The target was a DUF3219 domain-containing protein from Marinococcus, possibly a single domain of it.

Target sequence: MIYIDSRAFQEETLRRYDRTEEGKQLVEFTFLVTHEEYHDVTVLLYENDFNVQVGESEPFQAEILQYSTDTVNLYEPGSRSRYTLALIEKLTEEPQLFG

Starting nanobody, numbered sequentially along the chain: QVQLQESGGGLVQAGGSLRLSCAAAGRSFIILMMGWFRQAPGKEREFVGTMDFDFDLPYYADSVKGRFIISRDNAKNTVYLQMNSLKPEDTAVYYCAAIALDSETLRIRTYWGQGTQVTVSS

A model of the two together, with the target as the first chain:
């Protein structure tokens, strides 16, 4: 179970959950999105700033590293699309400014 | 980097119409989705609708469904919001947003416009 802003997502596959060489948390997982869930998932993608918790682990703030879907259109009731989402930790107290 | 430029906001009477435009400019990017959000004073930002650029298909929030129409120019990275049958409750700053692949960094990023004011008087 992966929680994004306290919303529960049942992962289909947990592909990766570890730290990068820079020490940032990284989670990559697949999950199914239904026609009914499409609105909320879309809003999350646009926000691109998440509190993420993998199971009972310590939460971390994250942004999208990678995102993809299969080609299924979610207009039709009963349709499902497989999403692959990779989320990477944001450092909230970065001493250097981005140019 | 992607810059979003909104236009078309203004003052209109209830029952009237406005058309907003949002153009994405920059280099080395591929738009995956573009859409619209709005924020009224003292309220949280609210989703209005989005256009998936792969399937060219719009999706709307229930509050605007049937009154607002999202379209795009197939030759441009531009999305439009046609707002019909406007109500005072539609008064807000309207923000364009985009999800794009940066082809130099291979990172997916979200971008936000500066917002355009829409005011619907009764």
């Amino acid at each position: 179970m992966i929680y994004i802003d306290s919303r529960a997502f049942q992962e289909e596959t947990l592909r990766r959950y570890d730290r990068t060489e820079e020490g940032k948390q990284l989670v990559e997982f697949t999950f199914l999105v239904t026609h009914e869930e499409y609105h909320d998932v879309t809003v999350l993608l646009y926000e691109n700033d998440f509190n993420v918790q993998v199971g009972e682990s310590e939460p971390f703030q994250a942004e999208i590293l990678q995102y993809s879907t299969d080609t299924v259109n979610l207009y039709e009731p009963g349709s499902r699309s497989r999403y692959t989402l990779a989320l990477i930790e944001k450092l909230t107290e970065e001493p250097q400014l981005f140019g | 980097q992607v810059q979003l430029q909104e236009s078309g906001g203004g003052l209109v009477q209830a029952g009237g119409s406005l058309r907003l435009s949002c153009a994405a400019a920059g280099r080395s990017f591929i738009i995956l989705m573009m859409g619209w959000f709005r924020q009224a004073p003292g309220k949280e930002r609210e989703f209005v609708g989005t256009m998936d650029f792969d399937f060219d298909l719009p999706y709307y929030a229930d509050s605007v469904k049937g009154r607002f129409i999202i379209s795009r120019d197939n030759a441009k990275n531009t999305v439009y919001l046609q707002m019909n049958s406007l109500k005072p409750e539609d008064t807000a700053v309207y923000y364009c947003a985009a999800i794009a692949l940066d082809s130099e960094t291979l990172r997916i990023r979200t971008y936000w416009g500066q917002g355009t004011q829409v005011t619907v008087s009764s």

Every structure and binding outcome described here was computed, and none was measured.

The first trial made three mutations in the binder: T to I at position 50, L to Y at position 57 and T to S at position 110. T50, in CDR2, had packed against target T42 and Y46 and hydrogen-bonded to the latter. L57 had only grazed target N73, while T110, in CDR3, had rested on target Y46 and N48. The predicted hold on the target was far looser than that of the starting design, which remained the current lead. The variant could not be placed reliably. Losing the T50 hydroxyl may have mattered, but the three mutations could not be separated.

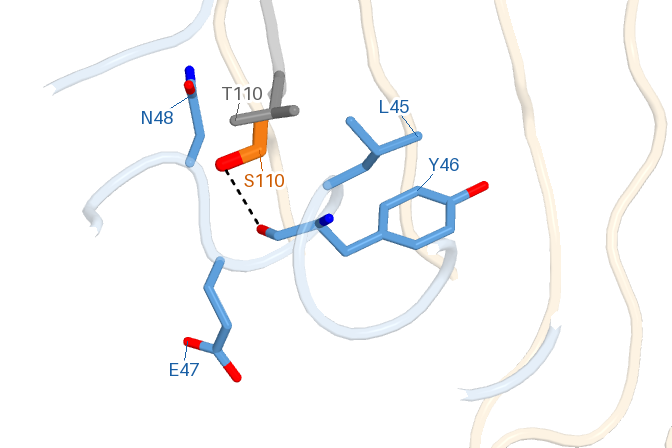
T to S at position 110 near target Y46 and N48, with the old side chain in gray, the new one in orange and target residues in blue. The close-ups each come from a single predicted structure, whose polar contacts are dashed; the description keeps to bonds found in a majority of the models.

The second trial changed A to Y at position 98, a CDR3 residue in marginal contact with target Y46. Recognition of the target was predicted to deteriorate, and the mutation was dropped. The tyrosine touched target Y46 just as lightly, so its bulk added no contact, although this did not explain the decline.

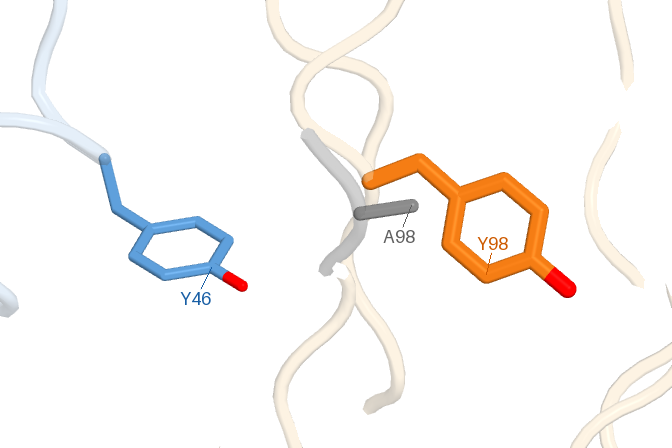
A to Y at position 98, with target Y46.

The third trial introduced G to V at position 35, in CDR1, where the glycine backbone had hydrogen-bonded to target Y46. Placed in the current lead, this mutation shifted predicted binding very unfavorably and was discarded. No dependable pose emerged. Glycine has no side chain, and a branched one probably filled space that the target tyrosine needed to reach the backbone.

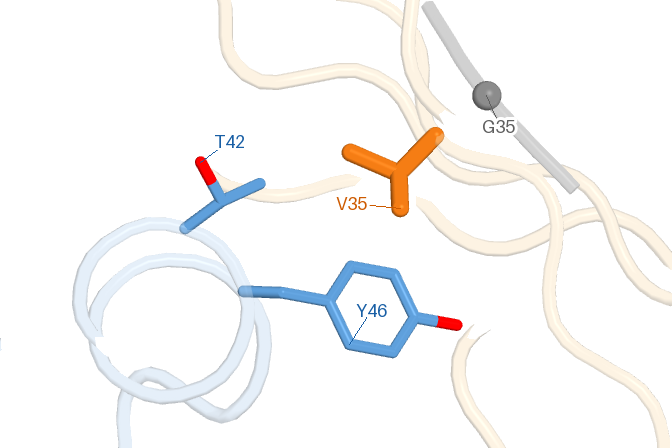
G to V at position 35, with target T42 and Y46.

In the fourth trial the mutation was L to Y at position 32, a CDR1 residue lying against target Y67. Its predicted effect on binding, judged against the current lead, was an improvement, and the variant became the new lead. The tyrosine packed against the same target residue. An aromatic ring or a polar hydroxyl might have suited this site, but the contacts did not show which.

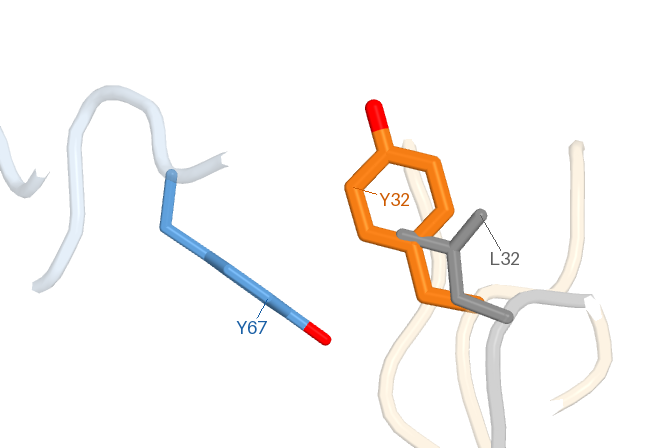
L to Y at position 32, with target Y67.

The fifth trial made M to D at position 33, where the CDR1 methionine had packed against target Y46. Predicted affinity was sharply down, and the methionine was retained. The aspartate hydrogen-bonded to target Y38 and Y46, and the binder gained a backbone bond from M34 to target Y46 and packing against target Y67 and N48. However, binder G35 and T50 both lost their bonds to target Y46. A carboxylate is costly to bury, and here it seemed to disrupt the arrangement around that tyrosine despite forming bonds of its own.

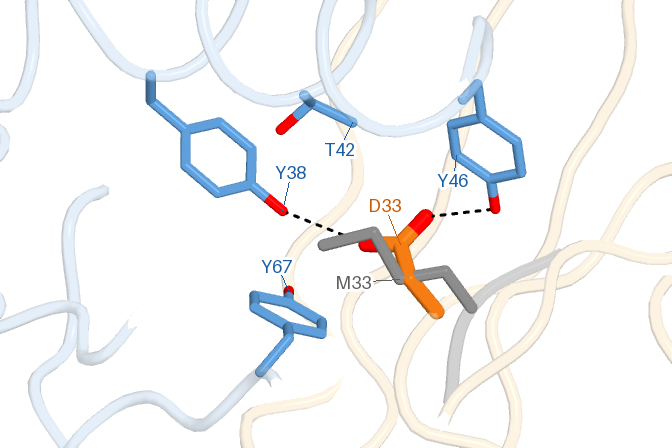
M to D at position 33, with target Y38, T42, Y46 and Y67.

The sixth trial combined M to L at position 33, F to Y at position 55 and A to L at position 97. Binder M33 and A97 had both packed against target Y46, and F55, in CDR2, against target T71. According to the model, binding moved steeply downward, and none of the three was kept. The complex had no trustworthy structure. Two branched leucines may have crowded target Y46, though no single mutation could be blamed.

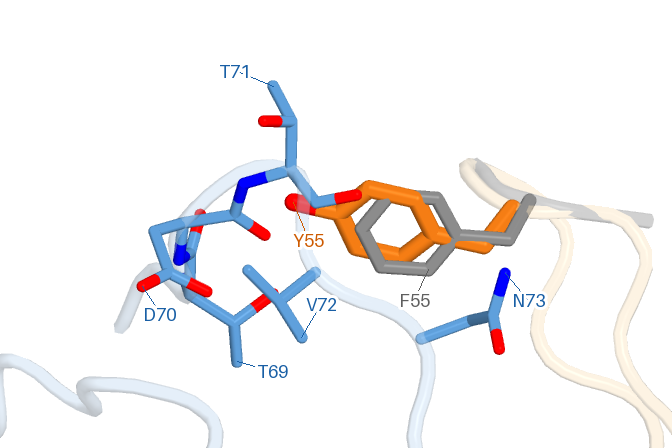
F to Y at position 55, laid onto the earlier design's pose, with target residues T69 to N73.

The seventh trial altered CDR3 with I to L at position 99, L to Y at position 101 and L to E at position 106. I99 had packed against target L45 and Y46, L101 had made no stable contact, and L106 had brushed target L65 and Q66. The modelled hold on the target became tighter, and all three mutations entered the current lead. L99 now lay against target I64 and Y67, and binder M33 gained contact with target L45. Neither Y101 nor E106 touched the target consistently. Better hydrophobic packing was a plausible cause, but more polar side chains at the other two positions might also have helped.

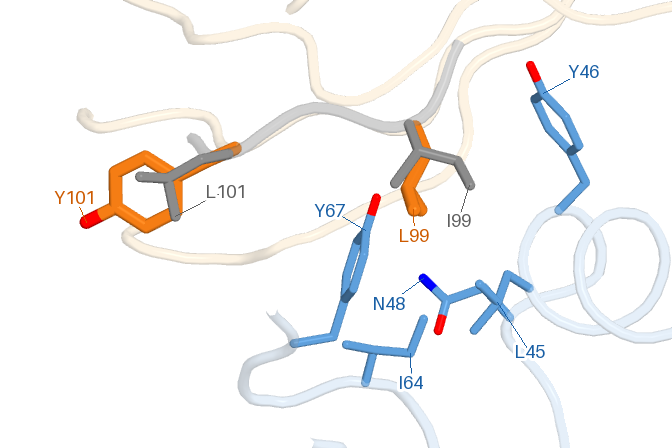
I to L at position 99 and L to Y at position 101, with target L45, Y46, N48, I64 and Y67.

The eighth trial brought together M to E at position 33, F to N at position 55 and I to T at position 108. M33 had packed against target T42, L45 and Y46, and F55 against target T71. I108, in CDR3, had contacted target I64 and Q66, with a backbone hydrogen bond to target N48. Recognition was predicted to deteriorate severely, so the lead was unchanged. E33 exchanged its packing for a hydrogen bond to target Y67, and N55 only skimmed target T69 to T71. T108 bonded to the backbone of target L65 but lost target Q66. Elsewhere, binder D52 bonded to target T69 and L99 reached target L45. Together, the new contacts apparently failed to replace the packing of three hydrophobic side chains.

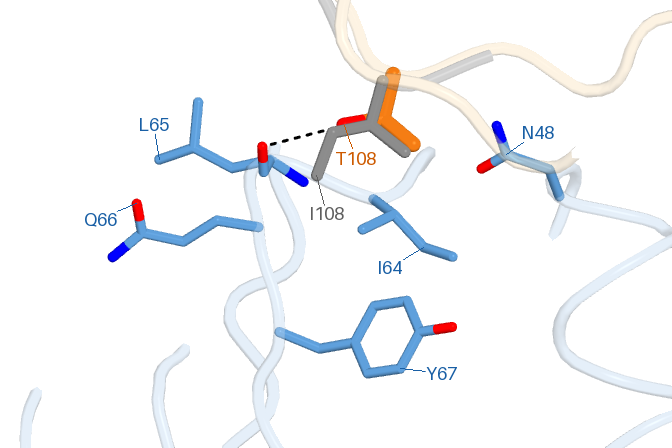
I to T at position 108, with target N48 and I64 to Y67.

The ninth trial tested L to Y at position 57 alone, where the CDR2 leucine now rested on target N73. In the current lead, this mutation left predicted binding about where it was, and it was not adopted. The tyrosine also rested on target N73, suggesting that this loop contact accepted either side chain.

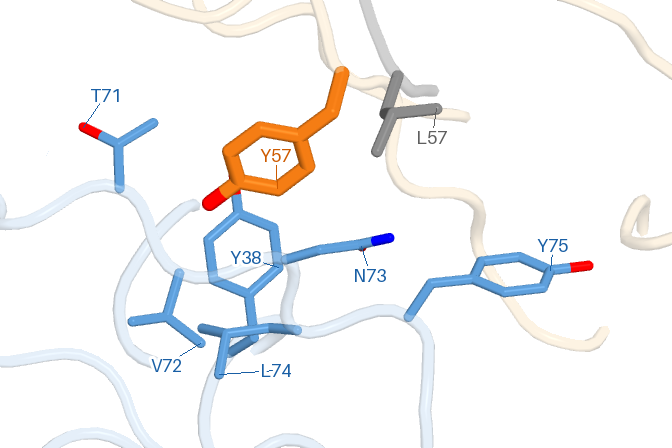
L to Y at position 57, with target Y38 and T71 to Y75.

The tenth trial comprised G to A at position 35, Y to H at position 59 and T to L at position 110. G35 had bonded to target Y46 through its backbone, and Y59, in CDR2, had packed against target Y38, H39 and Y75. T110 had both packed against target Y46 and bonded to its backbone. The predicted effect, judged against the current lead, was a large reduction in binding, and the set was rejected. Its pose was unresolved. Crowding at position 35, a smaller ring at 59 and a missing hydroxyl at 110 were all possible causes.

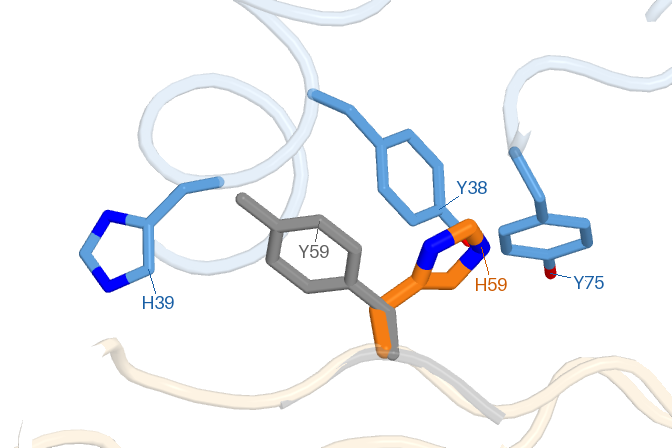
Y to H at position 59, laid onto the earlier design's pose, with target Y38, H39 and Y75.

The eleventh trial isolated I to T at position 108, whose isoleucine had packed against target I64 and Q66 and bonded through its backbone to target N48. Predicted affinity was down, and the isoleucine stayed. The threonine again kept target N48 and I64, gained a bond to the backbone of target L65 and lost target Q66. This target strand therefore seemed to favor hydrophobic coverage over an extra hydrogen bond. The decline was smaller than in the eighth trial, implying that one or both of the other mutations there had added to the loss.

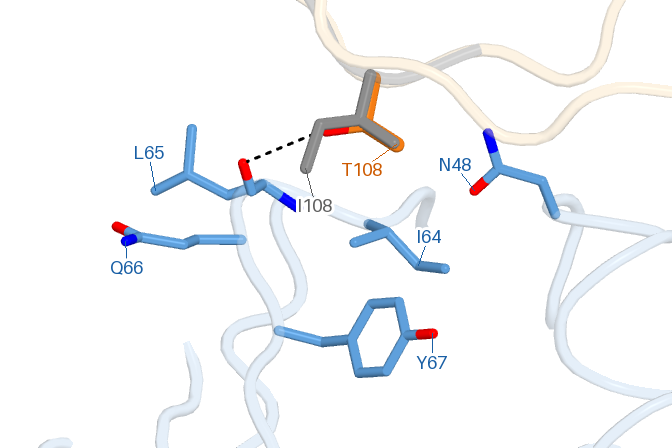
I to T at position 108, with target N48, I64, L65, Q66 and Y67.

The twelfth trial changed Y to N at position 32, where the tyrosine had packed against target Y67. In the model, binding moved upward, and this variant became the current lead. The asparagine still lay against target Y67. Binder L99 shifted from target I64 to target L45 and Y46, and binder R107 gained contact with target L65. An aromatic ring was evidently unnecessary. Both tyrosine and asparagine had improved on what preceded them, so a polar group may have suited the site, with the smaller residue perhaps letting CDR3 settle more closely.

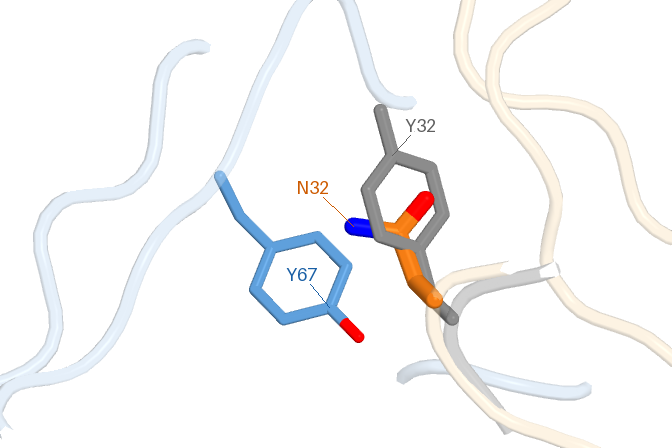
Y to N at position 32, with target Y67.

The thirteenth trial made G to F at position 35, again at the backbone bond to target Y46. The predicted hold on the target was much looser, and the glycine was retained. As with valine, no credible pose was found, consistent with a site that had no room for a side chain.

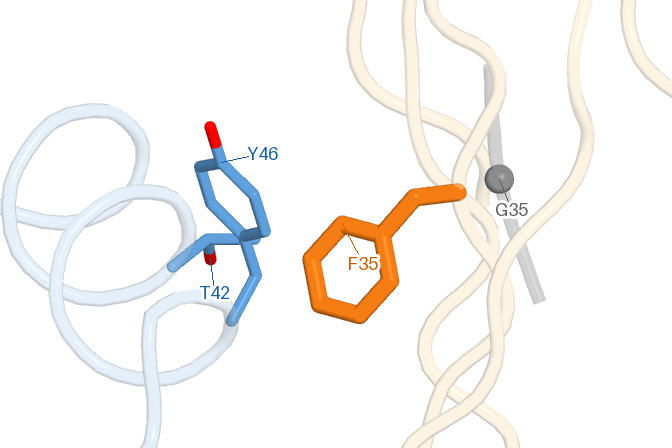
G to F at position 35, with target T42 and Y46.

The fourteenth trial introduced D to I at position 52, a CDR2 residue without a lasting target contact in the current lead. Recognition was predicted to deteriorate, and the mutation was set aside. The isoleucine made no steady contact either, yet binder R107 lost its packing on target L65, and binder I108 on target Q66. The effect was presumably indirect, perhaps through loop shape, and the contacts did not reveal how it arose.

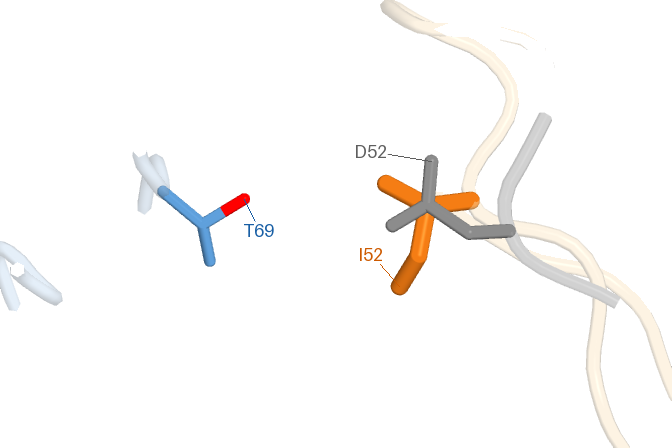
D to I at position 52, with target T69.

In the fifteenth trial the mutation was L to Y at position 99, where the leucine had packed against target L45, Y46 and Y67. Placed in the current lead, it shifted predicted binding very unfavorably and was not carried forward. The tyrosine kept all three partners and added target I64. However, binder R107 lost target I88, and binder I108 lost both target Q66 and a backbone-to-backbone hydrogen bond with target I64. The ring was probably too large for a space that accepted isoleucine or leucine, pushing the later part of CDR3 off the target strand.

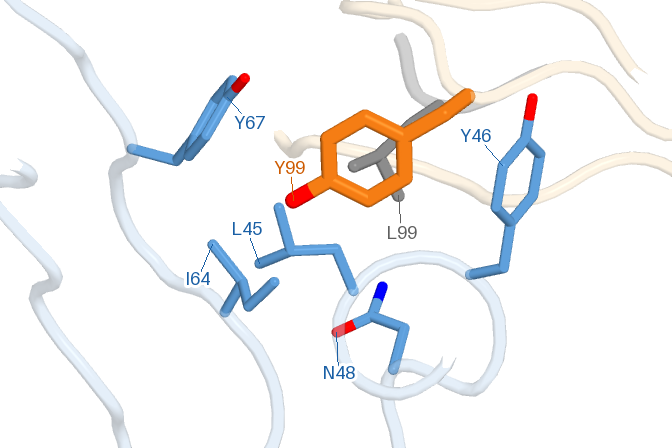
L to Y at position 99, with target L45, Y46, N48, I64 and Y67.

The sixteenth trial made T to L at position 50, where the threonine had packed against target T42 and Y46 and hydrogen-bonded to Y46. Judged against the current lead, the predicted effect was a large reduction in binding, and the threonine stayed. The leucine touched only target T42. Binder G35 also lost its bond to target Y46, while binder M33 and Y59 lost target T42 and H39, respectively. A small side chain with a hydroxyl appeared necessary to seat the target helix, which also fitted the first trial's result with isoleucine.

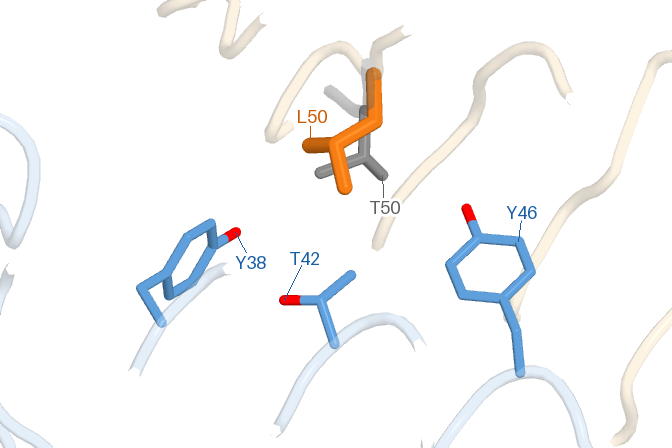
T to L at position 50, with target Y38, T42 and Y46.

The seventeenth trial combined N to L at position 32, F to N at position 55 and L to G at position 57. The old residues had packed, respectively, against target Y67, target D70 and T71, and target N73. Predicted affinity was down, and the lead stood. L32 kept target Y67, but N55 and G57 made only glancing contact with the target loop. Binder T50 gained target Y38, whereas L99 lost target Y46 and I108 lost its backbone pairing with target I64. Both thinner coverage of the loop and the return to leucine at position 32 could have contributed.

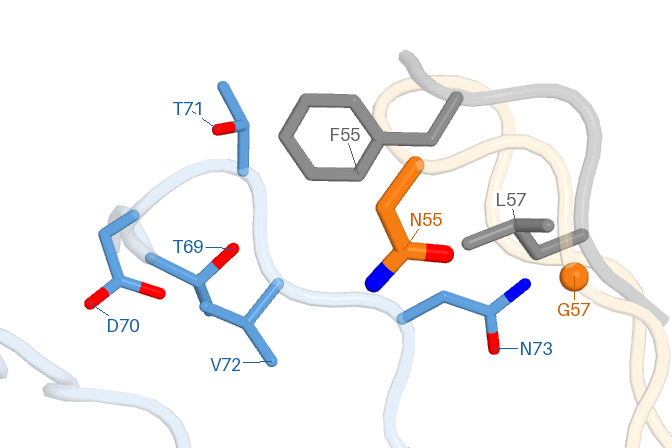
F to N at position 55 and L to G at position 57, with target residues T69 to N73.

The eighteenth trial made M to Y at position 33, G to Y at position 35 and A to L at position 98. M33 had packed against target T42 and Y46, G35 had bonded to target Y46, and A98 had lightly touched it. According to the model, binding moved far downward, and the mutations were discarded. The variant had no convincing pose. All three added bulk near target Y46, and the earlier single mutations at position 35 suggested that replacing the glycine could have been enough.

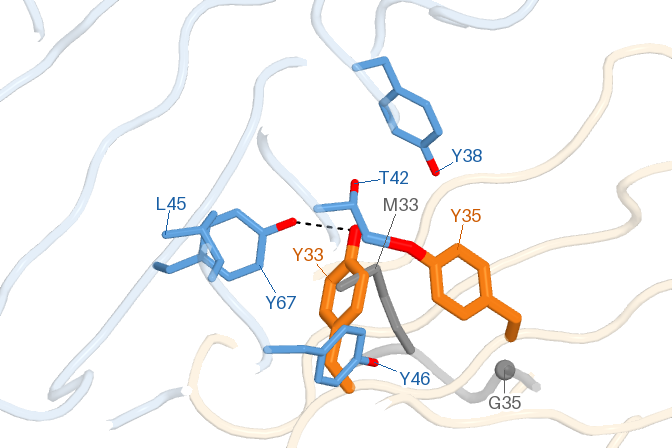
M to Y at position 33 and G to Y at position 35, with target Y38, T42, L45, Y46 and Y67.

The best design overall was the lead from the twelfth trial, carrying L to N at position 32, I to L at position 99, L to Y at position 101 and L to E at position 106. Its interface was modelled with confidence, and it was predicted to bind far better than the starting nanobody.

Final sequence: QVQLQESGGGLVQAGGSLRLSCAAAGRSFIINMMGWFRQAPGKEREFVGTMDFDFDLPYYADSVKGRFIISRDNAKNTVYLQMNSLKPEDTAVYYCAALAYDSETERIRTYWGQGTQVTVSS

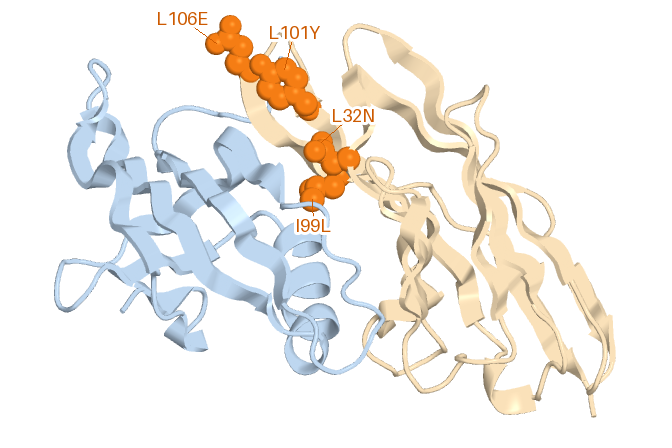
The final complex, with the target in pale blue, the binder in pale orange and side chains that differ from the start as orange spheres.

Above all, the predictions favored a binder that enclosed target Y46 without crowding it. Glycine at position 35 left its backbone available for a hydrogen bond, threonines at 50 and 110 combined packing with further bonds, and M33, F37 and A97 supplied a nonpolar lining. Along the same target helix, binder F47 covered H39, T42 and V43, and binder Y59 covered Y38 and H39. The roles of positions 37, 47, 59, 97 and 110 rested on contacts, since none was mutated alone.

Around target I64 to Y67, the predictions favored a small polar residue at binder position 32 and medium-sized aliphatic residues at 99 and 108, with the I108 backbone paired to the target strand and R107 forming a salt bridge to target E63. The target loop from D70 to N73 appeared to prefer substantial side chains at binder positions 55 and 57, the latter accepting leucine or tyrosine. The predictions disfavored any side chain at 35, an acidic residue at 33, a larger nonpolar residue at 50, tyrosine at 98 or 99, isoleucine at 52 and threonine at 108. New hydrogen bonds brought no predicted benefit when they came at the expense of hydrophobic packing or the existing bonds to target Y46.